# Reading an Interface: A Nanobody on Campylobacter Cas2

The target is Cas2, a CRISPR-associated endoribonuclease from Campylobacter; the chain shown may be one domain of it. Cas2 proteins are best known for helping Cas1 add new spacers to CRISPR arrays.

Target sequence: MRYLICYDIENSKNRTKLFERLKDFGLLAVQKSVFYGELSRADKLAIKELLSKYCAKSDKAIIASVNLDFNDTLGYTKECFESKIYEII

The binder is a nanobody, numbered sequentially along the chain shown.

Starting design: EVQLQESGGGLVQAGGSLRLSCAASGRTSSIRLVGWFRQAPGKEREFVAEITWTASITYYADSVKGRFTISRDNAKNTVYLQMNSLKPEDTAVYYCAAKEKGKQSYAYWGQGTQVTVSS

Structures and binding effects alike are computed, not measured: plausible as they may be, they are only predictions.

The nanobody sits on a surface made of two target helices (around Asp24 and from Arg41 to Leu50), the strand residues Tyr36 to Glu38, and nearby loops. In CDR1, Arg32 forms a salt bridge with the target's Asp43 and hydrogen-bonds to the backbone of Asp24 and Phe25. In CDR2, Glu50 hydrogen-bonds to Ser40 and to the backbone of Ala42, Ile57 rests on Leu45, Ala46 and Glu49, and Tyr59 meets Arg41 and Ala42. In CDR3, Lys99 pairs with Asp43, Gly102 shares a backbone-to-backbone hydrogen bond with Asp24, and Gln104 hydrogen-bonds to the backbone of Gly26 and Glu38.

Each problem compares a variant with the parent, the best design so far.

## Glu50 to Thr, Lys101 to Arg, Gln104 to Val

Problem: Glu50 and Gln104 hold the target's Ser40, Ala42, Gly26 and Glu38 as described, while Lys101 only grazes Asp24. What happens when all three change?

Solution: The variant is predicted to destabilize the complex strongly, and the parent stays. The model settles on no reliable placement, so new contacts cannot be read. Valine cannot hydrogen-bond through its side chain as glutamine does, which may contribute, but the three effects are not separated.

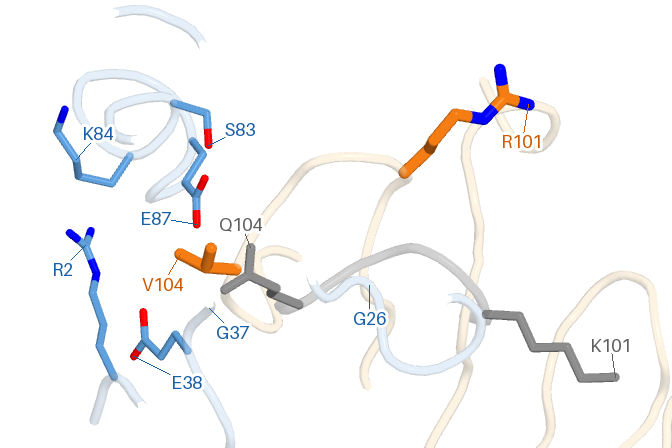
Gln104 to Val and Lys101 to Arg, with the target's Gly26, Gly37, Glu38 and Glu87 among the residues drawn. The close-ups each come from a single predicted structure, whose polar contacts are dashed; the text follows the consensus of the predictions, so the two can differ.

## Ile57 to Val, Lys103 to Arg, Tyr106 to Phe

Problem: Ile57 lies against the target's Leu45, Ala46 and Glu49. Lys103 skims Asp24, Phe25 and Gly26, and Tyr106 has no lasting contact. How does this trio fare?

Solution: It is predicted to destabilize the complex, so the parent is kept. Val57 still meets Leu45 and Ala46 but no longer Glu49, perhaps because it is smaller. The other two positions look unchanged, and their share is unknown.

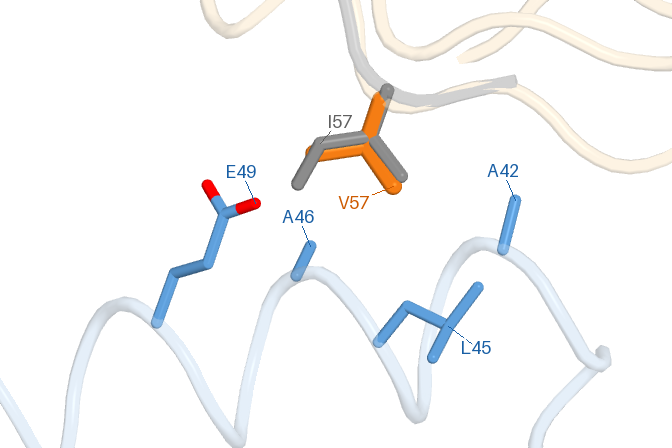
Ile57 to Val beside the target's Ala42, Leu45, Ala46 and Glu49.

## Thr52 to Tyr, Lys103 to Arg, Ala107 to Gly

Problem: Thr52 brushes the target's Ala46, Lys103 skims Asp24 to Gly26, and Ala107 touches nothing steadily. Does a large aromatic at 52, alongside the other two substitutions, help?

Solution: The complex is predicted to be destabilized, and the parent remains. Yet Tyr52 gains contacts with Phe25, Ala42, Asp43 and Ala46, including a hydrogen bond to Asp43. Arg32, meanwhile, loses its hydrogen bond to the backbone of Phe25. The bulk of tyrosine may disturb that neighbor, though the trio leaves this unproven.

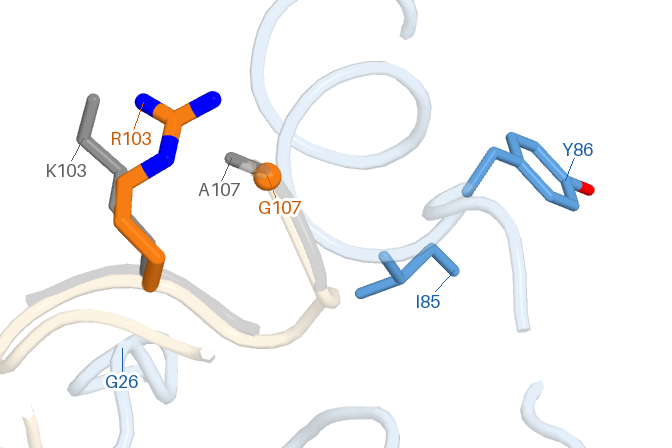
Lys103 to Arg and Ala107 to Gly near the target's Gly26, Ile85 and Tyr86.

## Gly102 to Asn

Problem: Gly102 has no side chain and joins the target's Asp24 backbone to backbone. Can asparagine take its place?

Solution: This single substitution is predicted to destabilize the complex; the parent stands. The bond to Asp24 survives, and the binder's Ser105 even gains contact with the target's Glu87. The contacts therefore do not explain the result. An added side chain may simply be unwelcome here.

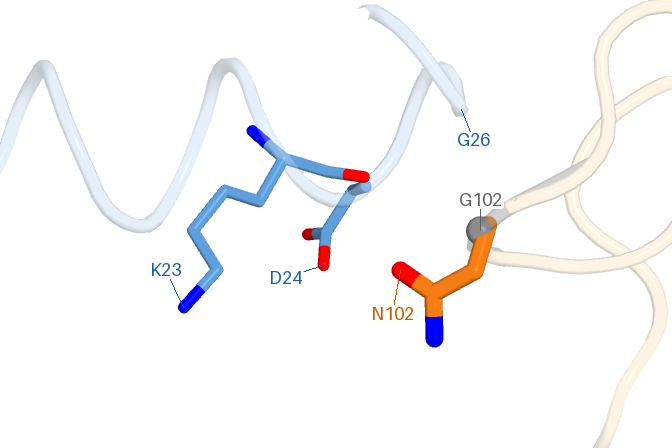
Gly102 to Asn beside the target's Lys23, Asp24 and Gly26.

## Ile57 to Trp, Tyr59 to Trp, Gly102 to Ala

Problem: Ile57 covers the target's Leu45, Ala46 and Glu49; Tyr59 hydrogen-bonds to Arg41 and touches Ala42; Gly102 holds Asp24. What do two tryptophans and an alanine do?

Solution: A large destabilization of the complex is predicted, leaving the parent in place. No trustworthy pose emerges. Tryptophan is much larger than isoleucine and may not fit the space at 57, but no single substitution can be blamed.

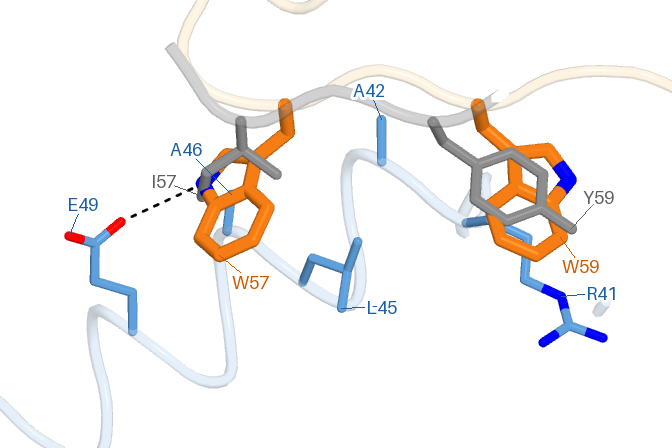
Ile57 to Trp and Tyr59 to Trp near the target's Arg41, Ala42, Leu45, Ala46 and Glu49.

## Arg32 to Ile, Thr52 to Met, Tyr59 to Arg

Problem: Arg32 pairs with the target's Asp43 and hydrogen-bonds to the backbone of Asp24 and Phe25. Thr52 grazes Ala46, and Tyr59 engages Arg41 and Ala42. What follows from changing them together?

Solution: The variant is predicted to destabilize the complex by a wide margin; the parent is retained. Its placement is too uncertain to list contacts. Isoleucine has no charge to pair with Asp43, a likely part of the loss, although the other substitutions may matter too.

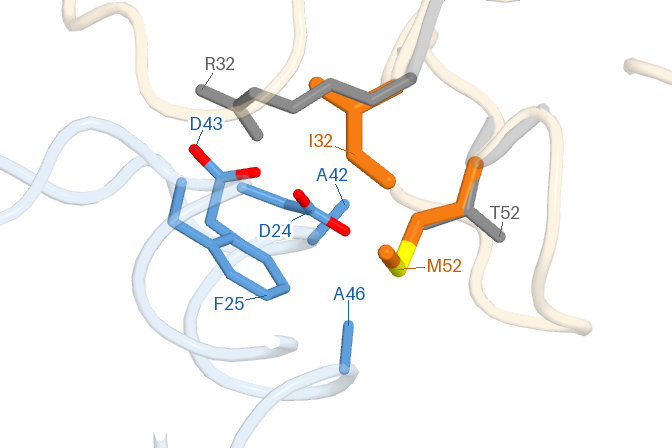
Arg32 to Ile and Thr52 to Met, laid onto the earlier design's pose, with the target's Asp24, Phe25, Ala42, Asp43 and Ala46.

## Ile57 to Val

Problem: Here the substitution at 57 stands alone. Ile57 touches the target's Leu45, Ala46 and Glu49. What does the smaller valine do?

Solution: On its own, it is predicted to destabilize the complex, and the parent does not change. Val57 keeps Leu45 and Ala46 but loses Glu49, plausibly because it is shorter. In this background, then, the change at 57 is enough to cause harm by itself.

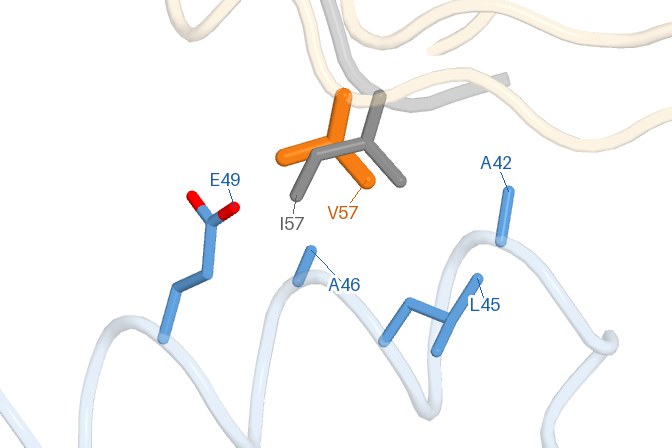
Ile57 to Val alone, beside the target's Ala42, Leu45, Ala46 and Glu49.

## Ile57 to Val, Lys103 to Phe, Ser105 to Arg, Ala107 to Gly

Problem: Valine at 57 returns with three CDR3 substitutions. Lys103 skims the target's Asp24, Phe25 and Gly26; Ser105 and Ala107 have no steady contact. Where does the combination lead?

Solution: It is predicted to stabilize the complex and becomes the parent, carrying all four substitutions. Phe103 now rests on Ile85, and Arg105 forms a salt bridge with Glu38 while touching Ile85 and Tyr86. Val57 meets Ala42, Leu45 and Ala46. The new CDR3 contacts may outweigh the cost seen for Val57 alone, but credit among them is unresolved.

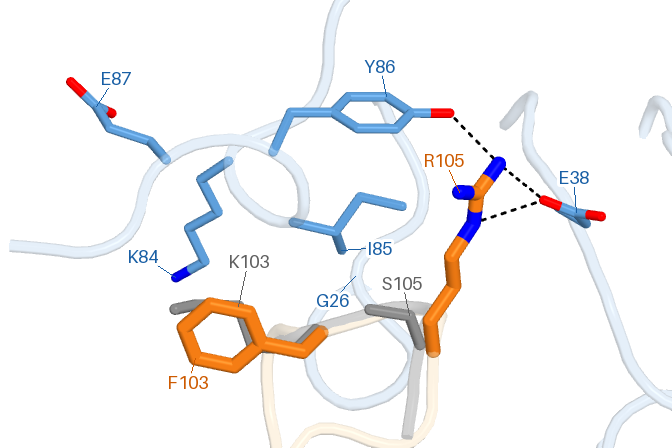
Lys103 to Phe and Ser105 to Arg near the target's Glu38, Lys84, Ile85 and Tyr86.

## Phe103 to Leu

Problem: Phe103 lies on the target's Ile85. Is another greasy side chain equivalent?

Solution: Leucine is predicted to destabilize the complex, so Phe103 stays in the parent. Leu103 touches Lys84 and Tyr86 instead of Ile85. Greasiness alone seems insufficient; the missing aromatic ring may be what counts.

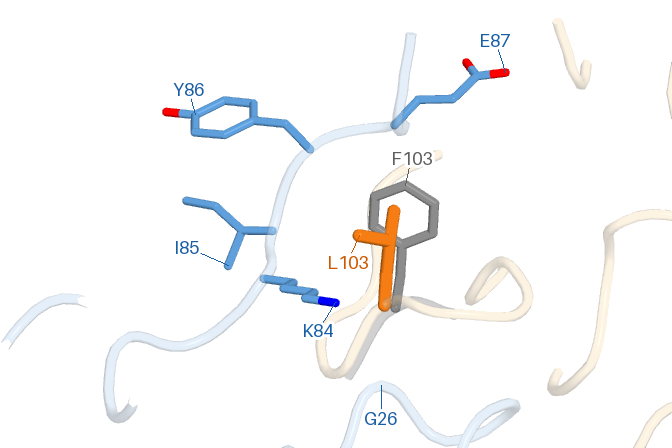
Phe103 to Leu beside the target's Gly26, Lys84, Ile85 and Tyr86.

## Ala55 to Met, Thr58 to Ser, Arg105 to His

Problem: Ala55 has no steady contact, Thr58 grazes the target's Leu45, and Arg105 pairs with Glu38 and covers Ile85 and Tyr86. What is the net effect of changing all three?

Solution: The complex is predicted to be stabilized, and the new parent carries Met55, Ser58 and His105. Met55 reaches Ala46 and Leu50, Ser58 still grazes Leu45, and His105 keeps contact with Glu38 without the salt bridge. Methionine's longer, greasy side chain offers a likely gain, though it is not tested alone.

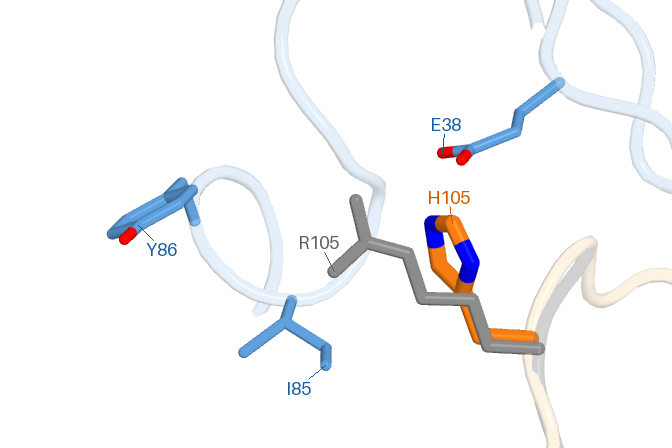
Arg105 to His near the target's Glu38, Ile85 and Tyr86.

## Ser56 to Gly, Tyr59 to Glu, Gly102 to Trp

Problem: Ser56 brushes the target's Glu49, Tyr59 lies on Arg41 and Ala42, and Gly102 keeps its backbone bond to Asp24. What happens when these become glycine, glutamate and tryptophan?

Solution: Strong destabilization of the complex is predicted; the parent holds. The pose is not dependable. Tryptophan puts great bulk where glycine has no side chain, a plausible but unisolated cause.

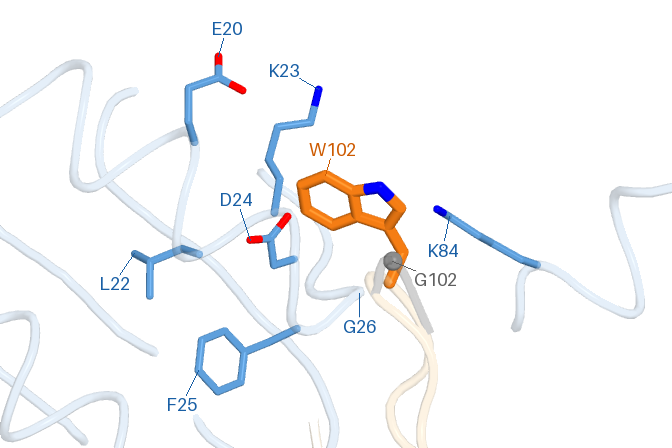
Gly102 to Trp, laid onto the earlier design's pose, with the target's Lys23, Asp24, Phe25 and Gly26 among the residues drawn.

## Lys101 to Tyr, Phe103 to His, Gln104 to Leu

Problem: In this parent, Lys101 rests on the target's Asp24 and Phe103 skims Asp24 to Gly26. Gln104 hydrogen-bonds to the backbone of Gly26 and Glu38 and also touches Gly37. Can the three be replaced together?

Solution: The variant is predicted to destabilize the complex greatly, and the parent is unchanged. No firm placement results. Leucine, like valine earlier, cannot supply glutamine's side-chain hydrogen bonds, which may be part of the reason.

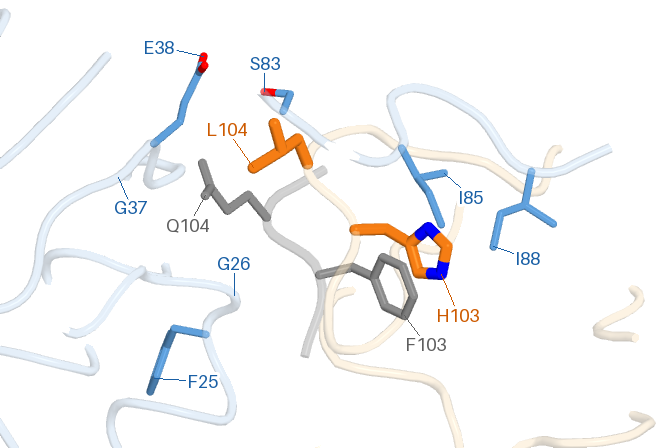
Gln104 to Leu and Phe103 to His near the target's Gly26, Gly37, Glu38 and Ile85.

## Met55 to Trp, Val57 to Glu, Lys99 to Thr

Problem: Met55 covers the target's Ala46 and Leu50; Val57 meets Ala42, Leu45, Ala46 and Glu49; Lys99 pairs with Asp43. How do these substitutions combine?

Solution: They are predicted to destabilize the complex severely, so the parent remains. The model finds no clear pose. Glutamate at 57 would bring negative charge near Glu49, a probable penalty, but the joint change hides each contribution.

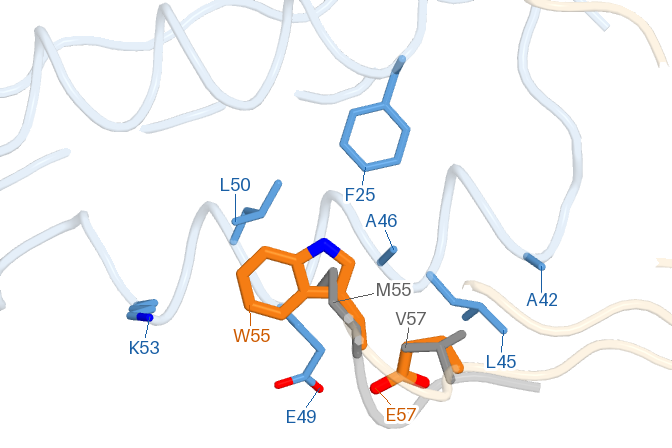
Val57 to Glu and Met55 to Trp near the target's Ala42, Leu45, Ala46, Glu49 and Leu50.

## Glu50 to Asp, Tyr59 to Arg, Gly102 to Ile, Phe103 to Val

Problem: Glu50 hydrogen-bonds to the target's Ser40 and the backbone of Ala42. Tyr59 touches Arg41 and Ala42, Gly102 bonds to Asp24, and Phe103 skims Asp24 to Gly26. What does this foursome do?

Solution: A heavy destabilization of the complex is predicted, and the parent survives. Its contacts cannot be assigned. Aspartate keeps the charge of glutamate but is shorter, so it may not reach as well; the other three substitutions cloud the point.

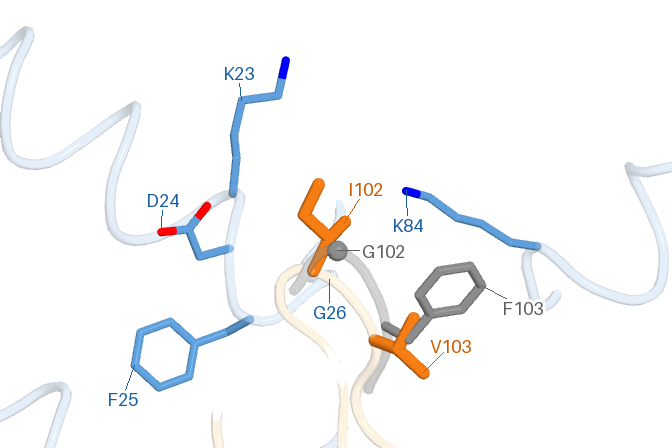
Gly102 to Ile and Phe103 to Val, laid onto the earlier design's pose, with the target's Lys23, Asp24, Phe25, Gly26 and Lys84.

## Thr52 to Tyr, Met55 to Ala, Val57 to Ile, Phe103 to Arg

Problem: Thr52 grazes the target's Ala46, Met55 covers Ala46 and Leu50, Val57 spans Ala42 to Glu49, and Phe103 skims Asp24 to Gly26. Does this set improve on the parent?

Solution: It is predicted to destabilize the complex by a large amount; the parent persists. Tyr52 gains Ala42 and a hydrogen bond to Asp43, but Ala55 touches nothing steadily and Ile57 loses Leu45. Arg32 again loses its bond to the backbone of Phe25, and Lys101 leaves Asp24. Alanine's small size probably explains the empty spot at 55.

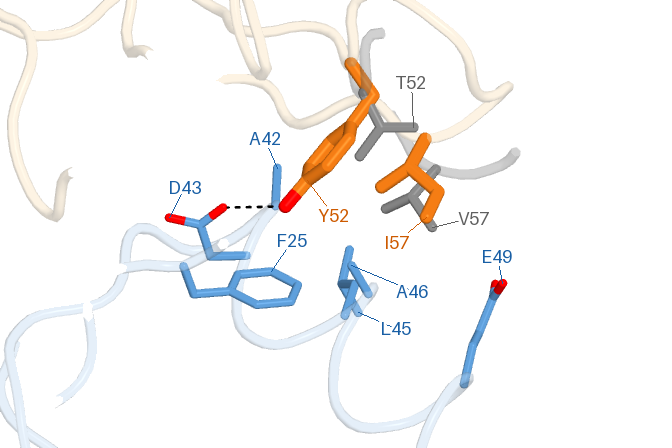
Val57 to Ile and Thr52 to Tyr near the target's Ala42, Asp43, Leu45, Ala46 and Glu49.

## Thr52 to Ile

Problem: Thr52 only grazes the target's Ala46. What does isoleucine do there, alone?

Solution: This substitution is predicted to stabilize the complex, and Ile52 enters the parent. It rests on Ala42 and Ala46, a good match for a greasy side chain of moderate size. Elsewhere, the backbone of Glu100 hydrogen-bonds to Tyr86, and Phe103 reaches Lys84.

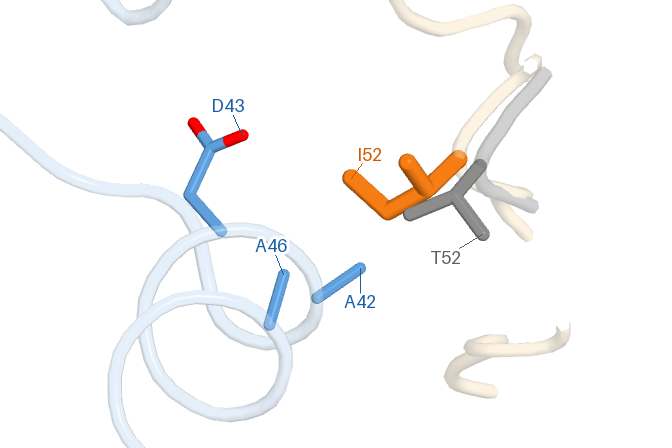
Thr52 to Ile beside the target's Ala42, Asp43 and Ala46.

## The final design

The last parent is the overall best, and is predicted to stabilize the complex strongly relative to the start. It carries Ile52, Met55, Val57, Ser58, Phe103, His105 and Gly107.

Final design: EVQLQESGGGLVQAGGSLRLSCAASGRTSSIRLVGWFRQAPGKEREFVAEIIWTMSVSYYADSVKGRFTISRDNAKNTVYLQMNSLKPEDTAVYYCAAKEKGFQHYGYWGQGTQVTVSS

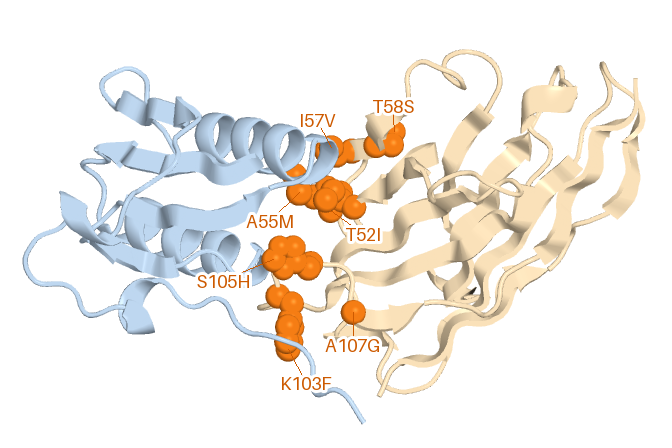
The whole final complex, with the target pale blue, the binder pale orange, and side chains that differ from the start shown as orange spheres.

## What this target wants from a binder

The predictions favor a greasy CDR2 patch over the target's Ala42, Leu45, Ala46 and Leu50. Position 52 suits isoleucine, whereas tyrosine fails in both combinations tried, despite extra contacts. Methionine at 55 looks useful but is never isolated. At 57, a modest aliphatic side chain seems best: valine alone hurts the starting design yet belongs to the final one, while tryptophan and glutamate appear only in failing groups.

Around this patch, polar and charged anchors deserve caution. Arg32 and Lys99 offer positive charge to Asp43, Glu50 holds Ser40 and Ala42, and Gln104 holds the backbone of Gly26 and Glu38. Every variant that changes one of them is predicted to be much worse, always alongside other substitutions. The same is true of Tyr59, so keeping it is prudent.

In CDR3, glycine at 102 is favored: asparagine alone is harmful, and larger groups containing alanine, tryptophan or isoleucine also fail. Phenylalanine at 103 beats leucine directly and finally rests on Lys84, Ile85 and Tyr86. At 105, arginine and histidine both appear in improved combinations, so the preference there remains open. Above all, avoid bulk at 102, and do not judge a substitution by its added contacts alone.